The target is the carrier domain of the PKS-NRPS hybrid synthetase swnK from Metarhizium robertsii: SIVLHMVQATIAKALGYTRAEDVDASRPMQELGIDSLTAILTRNHLATLTGMALPPNIALLYPNLKSLSEFLLCRL

The starting binder is an antibody Fv: VH: QVQLKESGPGLVQPSQTLSLTCTVSGFSLTGYIVNWVRQATGRGLEWMGGVFPGGDTAYNSALKSRLTITRDTSKSQVFLKMHSLQSEDTATYYCARLLVGYTRNEVALDAWGQGTTVTVSS VL: DIQMTQSPASLSASLGETVTIECRASEDISDFLAWYQQKPGKSPQLLIYNADTLETGVPSRFSGSGSGTQYSLKINSLQSEDVASYFCQHLLKMPLTFGGGTKLELK

This is the structural model for those sequences.
Amino acid sequence: SIVLHMVQATIAKALGYTRAEDVDASRPMQELGIDSLTAILTRNHLATLTGMALPPNIALLYPNLKSLSEFLLCRL
Amino acid sequence: QVQLKESGPGLVQPSQTLSLTCTVSGFSLTGYIVNWVRQATGRGLEWMGGVFPGGDTAYNSALKSRLTITRDTSKSQVFLKMHSLQSEDTATYYCARLLVGYTRNEVALDAWGQGTTVTVSS
Amino acid sequence: DIQMTQSPASLSASLGETVTIECRASEDISDFLAWYQQKPGKSPQLLIYNADTLETGVPSRFSGSGSGTQYSLKINSLQSEDVASYFCQHLLKMPLTFGGGTKLELK
């Protein structure tokens, strides 16, 4: 989906992946290597793209990118 | 009005399986995380696990091997099933909604059910 | 997993006193901390979120403070209706663990 691709692209940029498609949407968030700094960067970028006010820990709270995208889609 | 209500058996035998239901109203299960939290009499609160808007789950690692949380979104119900019960599982069981707010930093269990007391005895 | 240590476990105070309850996290939780009040025989209710922000309807005599790993709940001018157990909880990431609780009683 458009929202899932947006989330994948955001994480790819934060973690240094070349392509958004290389970020497995079902992989546990912990295994992607997201820490407090990258979670904040991810939140800031998603907030800019969506116009939503989001908690700084949003990327840490959800188990994988698919679940995060489903939350964002529900709010749009 | 946001409401959660737990239901299930009050008395169970050791080694049996506990089955509880949380019925919610005033919000959709597809928009909020619903959590199970338990409290032994006169004791602290223990987060057990939760179900996310898309249907994924997260569990307390100490309980994960015997705990399953499921839901039926059309009935507005969340279920808890926990096998191999022991006396230490005697507690009041709550379901609670996790609010992830529309403003920064609004993350909290903002709505709780009344709780249902489960006694495990032989 | 993040452990939450709460102190004291119990507390007796007189009407009108100021009381403070402490909560320590095993790692930095960046203000993702809530306080809950549980009156005798009742379910917990949200009191404070984001470490210092009062939920709607909570009296201003309650306040939260702290940062990093150390957080406090303060009750100014204790009232009889404040007799309850109080719990902190971090909400940084799953699992969402609670402190052990503080039972507040009147002298």

The site centers on a target loop running from Ala53 to Asn64, with a short helical stretch inside it, and the following helix, which carries Phe71 and Arg75. VL meets Pro56, Asn57 and Leu60, while VH covers Pro55, Tyr62, Pro63 and the helix.

Binder residues are marked VH or VL and numbered sequentially along each chain; unmarked residues are the target's. All structures are predicted, and every binding outcome is computed from them rather than measured.

## Tyrosine at VL 32

Modelled with the target, the variant with tyrosine in place of VL Phe32 seems a far weaker binder. In the parent, this CDR-L1 ring rests against Pro56 and Asn57. The added hydroxyl may be hard to accommodate there, but the variant has no reliable pose to confirm this. Phenylalanine stays.

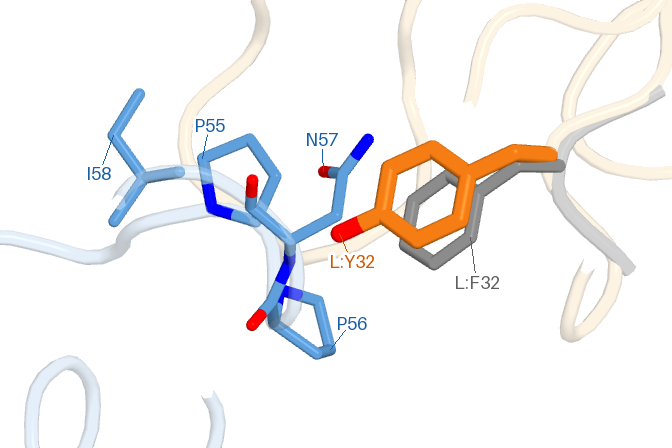
Tyrosine (orange) in place of VL Phe32 (gray), laid onto the parent's pose, with target Pro55, Pro56, Asn57 and Ile58 in blue. The close-ups each come from a single predicted structure, whose polar contacts are dashed; only those that persist from model to model count as bonds in the text.

## Phenylalanine at VH 102

With phenylalanine in place of VH Tyr102, predicted binding resembles the parent's. Either ring lies against Arg75 from CDR-H3, so the hydroxyl appears dispensable. A backbone hydrogen bond to Arg75 passes from VH Gly101 to VH Gly31, and VH Asn105 gains contact with Pro55. The mutation is not kept.

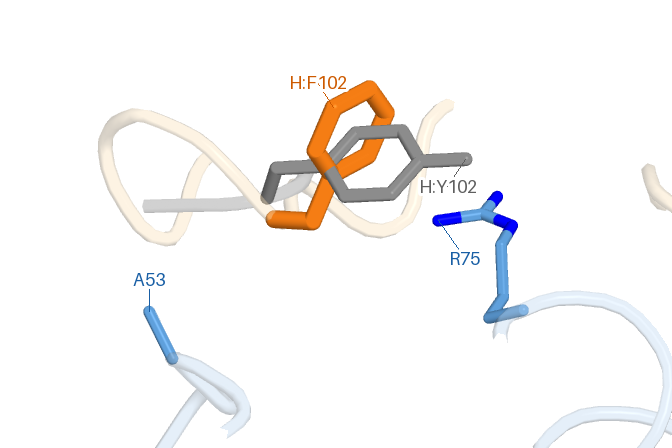
Phenylalanine in place of VH Tyr102, with Ala53 and Arg75.

## Asparagine at VH 31

If you put asparagine in place of VH Gly31, predicted binding goes down. This CDR-H1 glycine only grazes Cys74, and the variant cannot be placed with confidence. The loop may need glycine's small size or backbone freedom, and the parent stands.

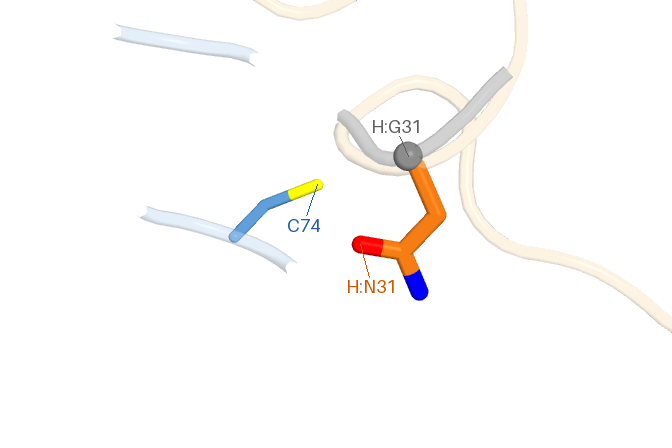
Asparagine in place of VH Gly31, with Cys74.

## Lysine at VH 104

The computed effect of lysine in place of VH Arg104 is about neutral. The CDR-H3 arginine sits near another positive charge, Arg43, whereas lysine finds no lasting contact. Removing that close approach brings no clear gain, suggesting that the repulsion costs little. Arginine stays.

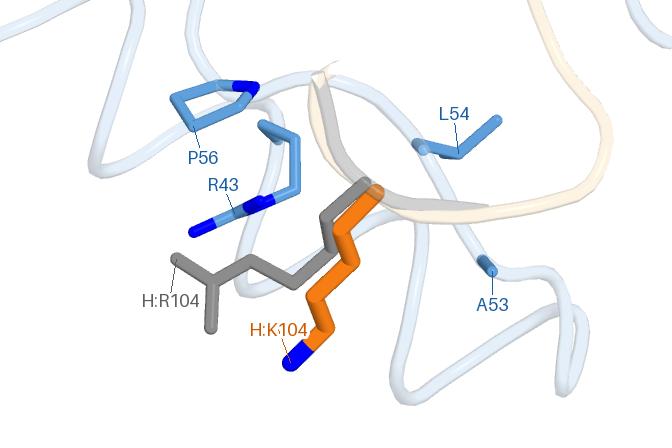
Lysine in place of VH Arg104, with Arg43, Ala53, Leu54 and Pro56.

## Leucine at VL 94

Given leucine in place of VL Met94, the binder is expected to bind far better. Methionine at this CDR-L3 position only brushes Leu61. Leucine nestles against Leu61, Tyr62 and Pro63, and its backbone hydrogen-bonds to that of Leu60. VH Pro53 also gains contact with Tyr62, Glu70 and Phe71, although VL Leu92 loses its packing on Leu60.

The branched, less flexible side chain probably fits this hydrophobic patch better and helps seat both chains. This variant becomes the parent.

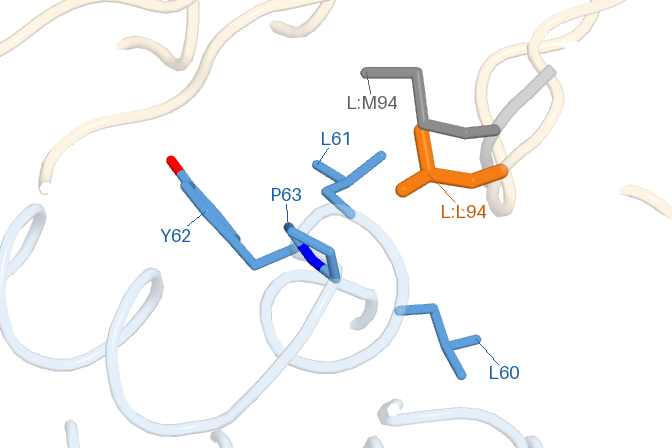
Leucine in place of VL Met94, with Leu60, Leu61, Tyr62 and Pro63.

## Isoleucine at VH 101

In the modelled complex, the variant with isoleucine in place of VH Gly101 appears a much weaker binder. The CDR-H3 glycine hydrogen-bonds to Arg75 through its backbone, while isoleucine holds no consistent contact. The pose shifts: VH Ile33 and VH Phe52 pick up Leu61, while VH Ile33 and VH Pro53 lose Tyr62. A bulky, beta-branched residue may be unable to adopt the turn that glycine makes. The mutation is dropped.

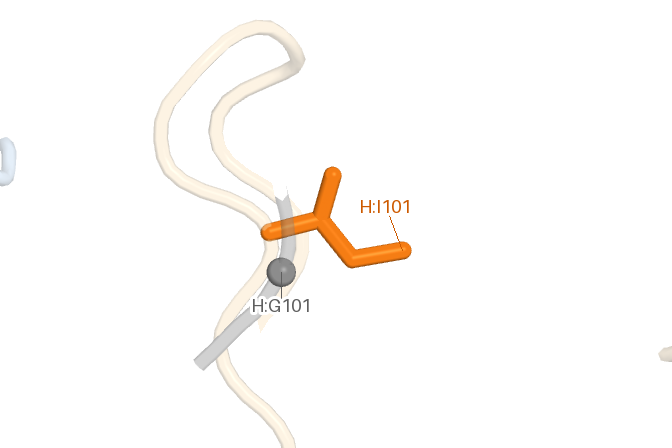
Isoleucine in place of VH Gly101, with the parent laid onto the variant's pose.

## Asparagine at VL 91

With asparagine in place of VL Leu91, predicted binding trails the parent's. The backbone hydrogen bond from this CDR-L3 position to Asn57 survives, but VL Leu94 loses Tyr62, and VH Pro53 loses Tyr62 and Glu70. The leucine side chain may support the binding loops from within, a job for which a small polar amide is poorly suited. Leucine stays.

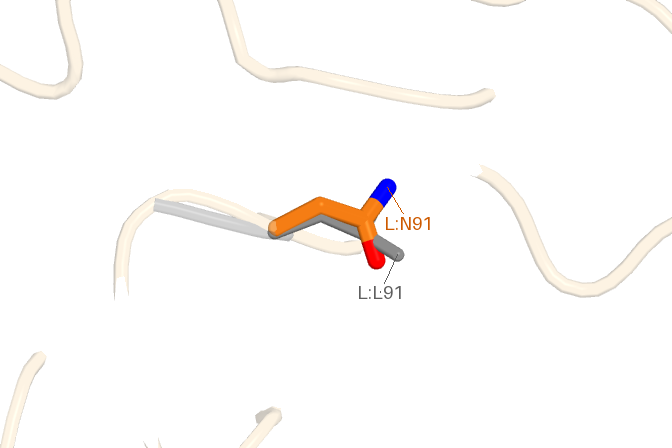
Close-up of asparagine in place of VL Leu91.

## Threonine at VL 92

If you put threonine in place of VL Leu92, computed binding stays about level. Both residues hydrogen-bond to Asn57 through the CDR-L3 backbone, which plausibly explains why a smaller, more polar side chain is tolerated. The parent is unchanged.

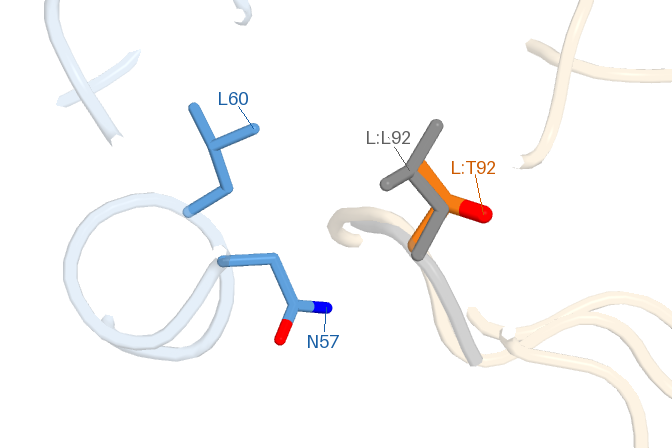
Threonine in place of VL Leu92, with Asn57 and Leu60.

## Glutamate at VH 53

The predicted effect of glutamate in place of VH Pro53 is strongly favorable. Proline in CDR-H2 lies against Tyr62, Glu70 and Phe71. Glutamate keeps both aromatic contacts, trades Glu70 for Cys74 and adds a hydrogen bond to Tyr62. Its methylenes seem to supply packing while its carboxylate reaches a polar partner.

Elsewhere, VH Asp56 settles against Ser67, VH Ala58 against Pro63 and VL Leu92 against Leu60, though VH Gly101 loses its bond to Arg75. This variant, which retains VL Leu94, becomes the parent.

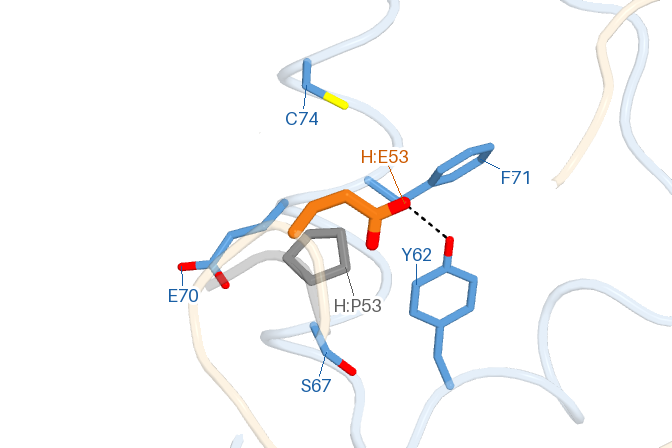
Glutamate in place of VH Pro53, with Tyr62, Ser67, Glu70, Phe71 and Cys74.

## Glycine at VH 53

Given glycine in place of VH Glu53, the binder is expected to bind far worse. The hydrogen bond to Tyr62 disappears along with the packing on Tyr62, Phe71 and Cys74. VH Asp56 and VH Ala58 also lose their packing on Ser67 and Pro63, respectively. This supports the idea that the glutamate side chain anchors CDR-H2, and glutamate is retained.

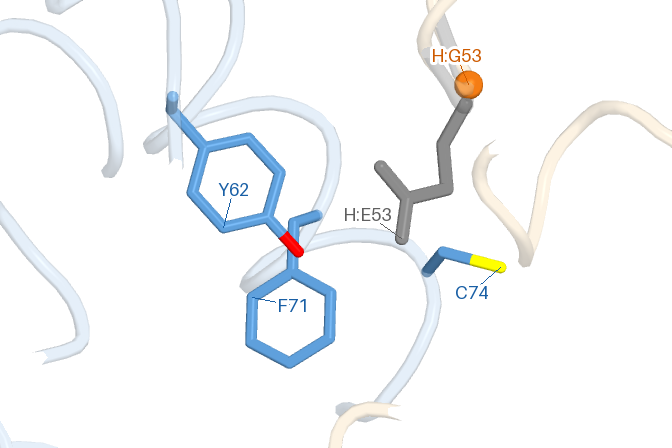
Glycine in place of VH Glu53, with Tyr62, Phe71 and Cys74.

## Glutamine at VH 103

As modelled, the variant with glutamine in place of VH Thr103 seems little different as a binder. Both polar residues merely skim Ala53 from CDR-H3, so the extra length apparently finds nothing to hold. Threonine stays.

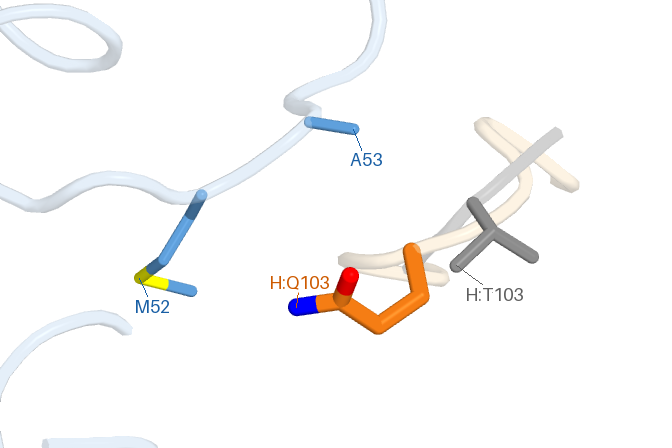
Glutamine in place of VH Thr103, with Met52 and Ala53.

## Histidine at VH 102

With histidine in place of VH Tyr102, predicted binding is close to the parent's. Tyrosine leans on Arg75, whereas the smaller, more polar ring makes only glancing contact with Ala53 and Arg75. That packing therefore seems to contribute little. The mutation is not carried forward.

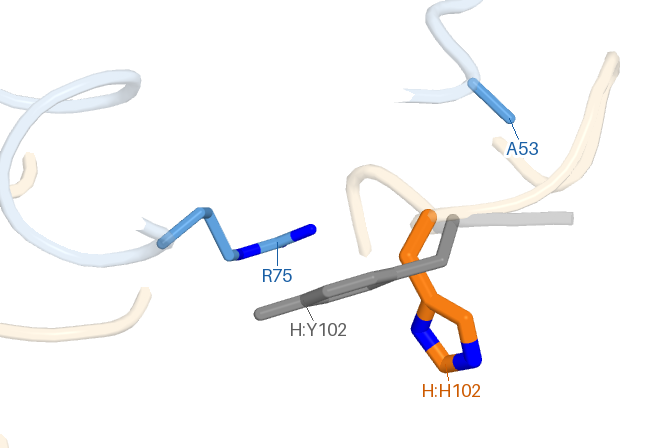
Histidine in place of VH Tyr102, with Ala53 and Arg75.

## Tyrosine at VH 58

If you put tyrosine in place of VH Ala58, modelled binding falls. Tyrosine keeps this CDR-H2 position's contact with Pro63, packs against Ser67 and hydrogen-bonds to Asn64 and Ser67. However, VH Asp56 loses its own bond to Asn64 and its packing on Ser67, and contact with Leu61 passes from VH Val107 to VH Leu98. The large ring appears to take over partners that a neighbor already serves well. Alanine stays.

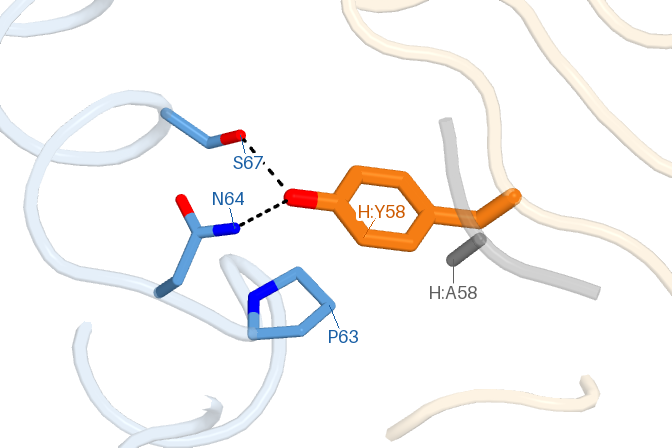
Tyrosine in place of VH Ala58, with Pro63, Asn64 and Ser67.

## Phenylalanine at VH 102, revisited

On the current parent, the computed effect of phenylalanine in place of VH Tyr102 is again about neutral. The ring keeps Arg75 and adds Met52, while a backbone hydrogen bond to Arg75 moves from VH Val100 to VH Gly31. The added hydrophobic contact brings no evident benefit, and the parent stands.

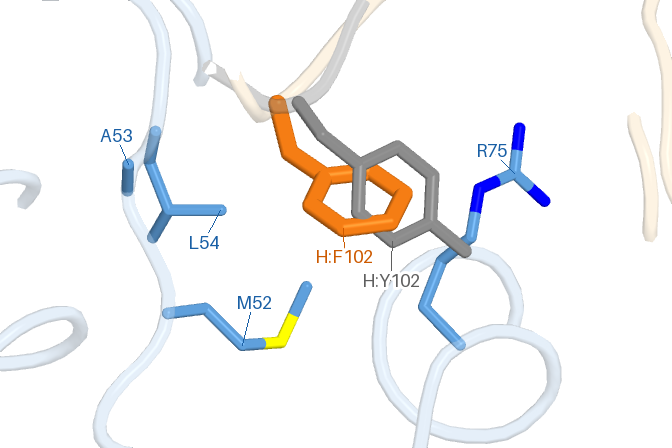
Phenylalanine in place of VH Tyr102, with Met52, Ala53, Leu54 and Arg75.

## Histidine at VH 54

Given histidine in place of VH Gly54, the binder is predicted to bind much worse. The CDR-H2 glycine scarcely reaches Lys66 and Glu70, whereas histidine packs against Glu70 and hydrogen-bonds to it. VH Gly101 also regains its bond to Arg75.

Against that, VH Glu53 loses Cys74, VH Asp56 loses a salt bridge with Lys66, VH Ala58 loses Pro63, and VH Arg104 comes close to Arg43. The ring probably pushes CDR-H2 out of position. Glycine stays.

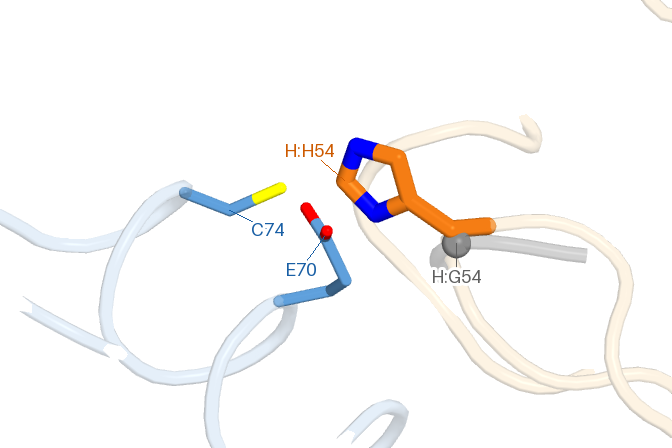
Histidine in place of VH Gly54, with Glu70 and Cys74.

## What this target wants

The best design has leucine in place of VL Met94 and glutamate in place of VH Pro53, with a confidently modelled interface and far better predicted binding than the start: VH: QVQLKESGPGLVQPSQTLSLTCTVSGFSLTGYIVNWVRQATGRGLEWMGGVFEGGDTAYNSALKSRLTITRDTSKSQVFLKMHSLQSEDTATYYCARLLVGYTRNEVALDAWGQGTTVTVSS VL: DIQMTQSPASLSASLGETVTIECRASEDISDFLAWYQQKPGKSPQLLIYNADTLETGVPSRFSGSGSGTQYSLKINSLQSEDVASYFCQHLLKLPLTFGGGTKLELK

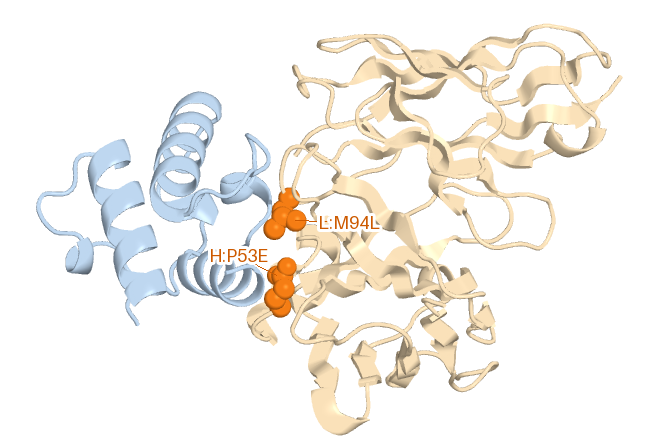
The final complex, with the target pale blue, the binder pale orange, and VH Glu53 and VL Leu94 as orange spheres.

The predictions favor gripping the stretch from Leu60 to Pro63 with both chains. At VL 94, that means a branched hydrophobic leucine against Leu61, Tyr62 and Pro63, with backbone hydrogen bonds to Leu60 and Gln30. At VH 53, it means a glutamate long enough to pack on Phe71 and Cys74 while hydrogen-bonding to Tyr62. Around these, VH Ile33 and VH Phe52 cover Tyr62, VH Asp56 engages Asn64 and Lys66, and VH Val100 and VH Val107 meet Pro55.

They also favor keeping nonpolar phenylalanine at VL 32 and leucine at VL 91, glycine at VH 31, 54 and 101, and a small residue at VH 58, though each preference rests on a single substitution. VL 92 and VH 102 to 104 tolerate the mutations tried, without predicted gain. The changes to avoid are added polarity at VL 32 or VL 91 and added bulk at the small positions, where even a new hydrogen bond can come at the expense of neighboring contacts.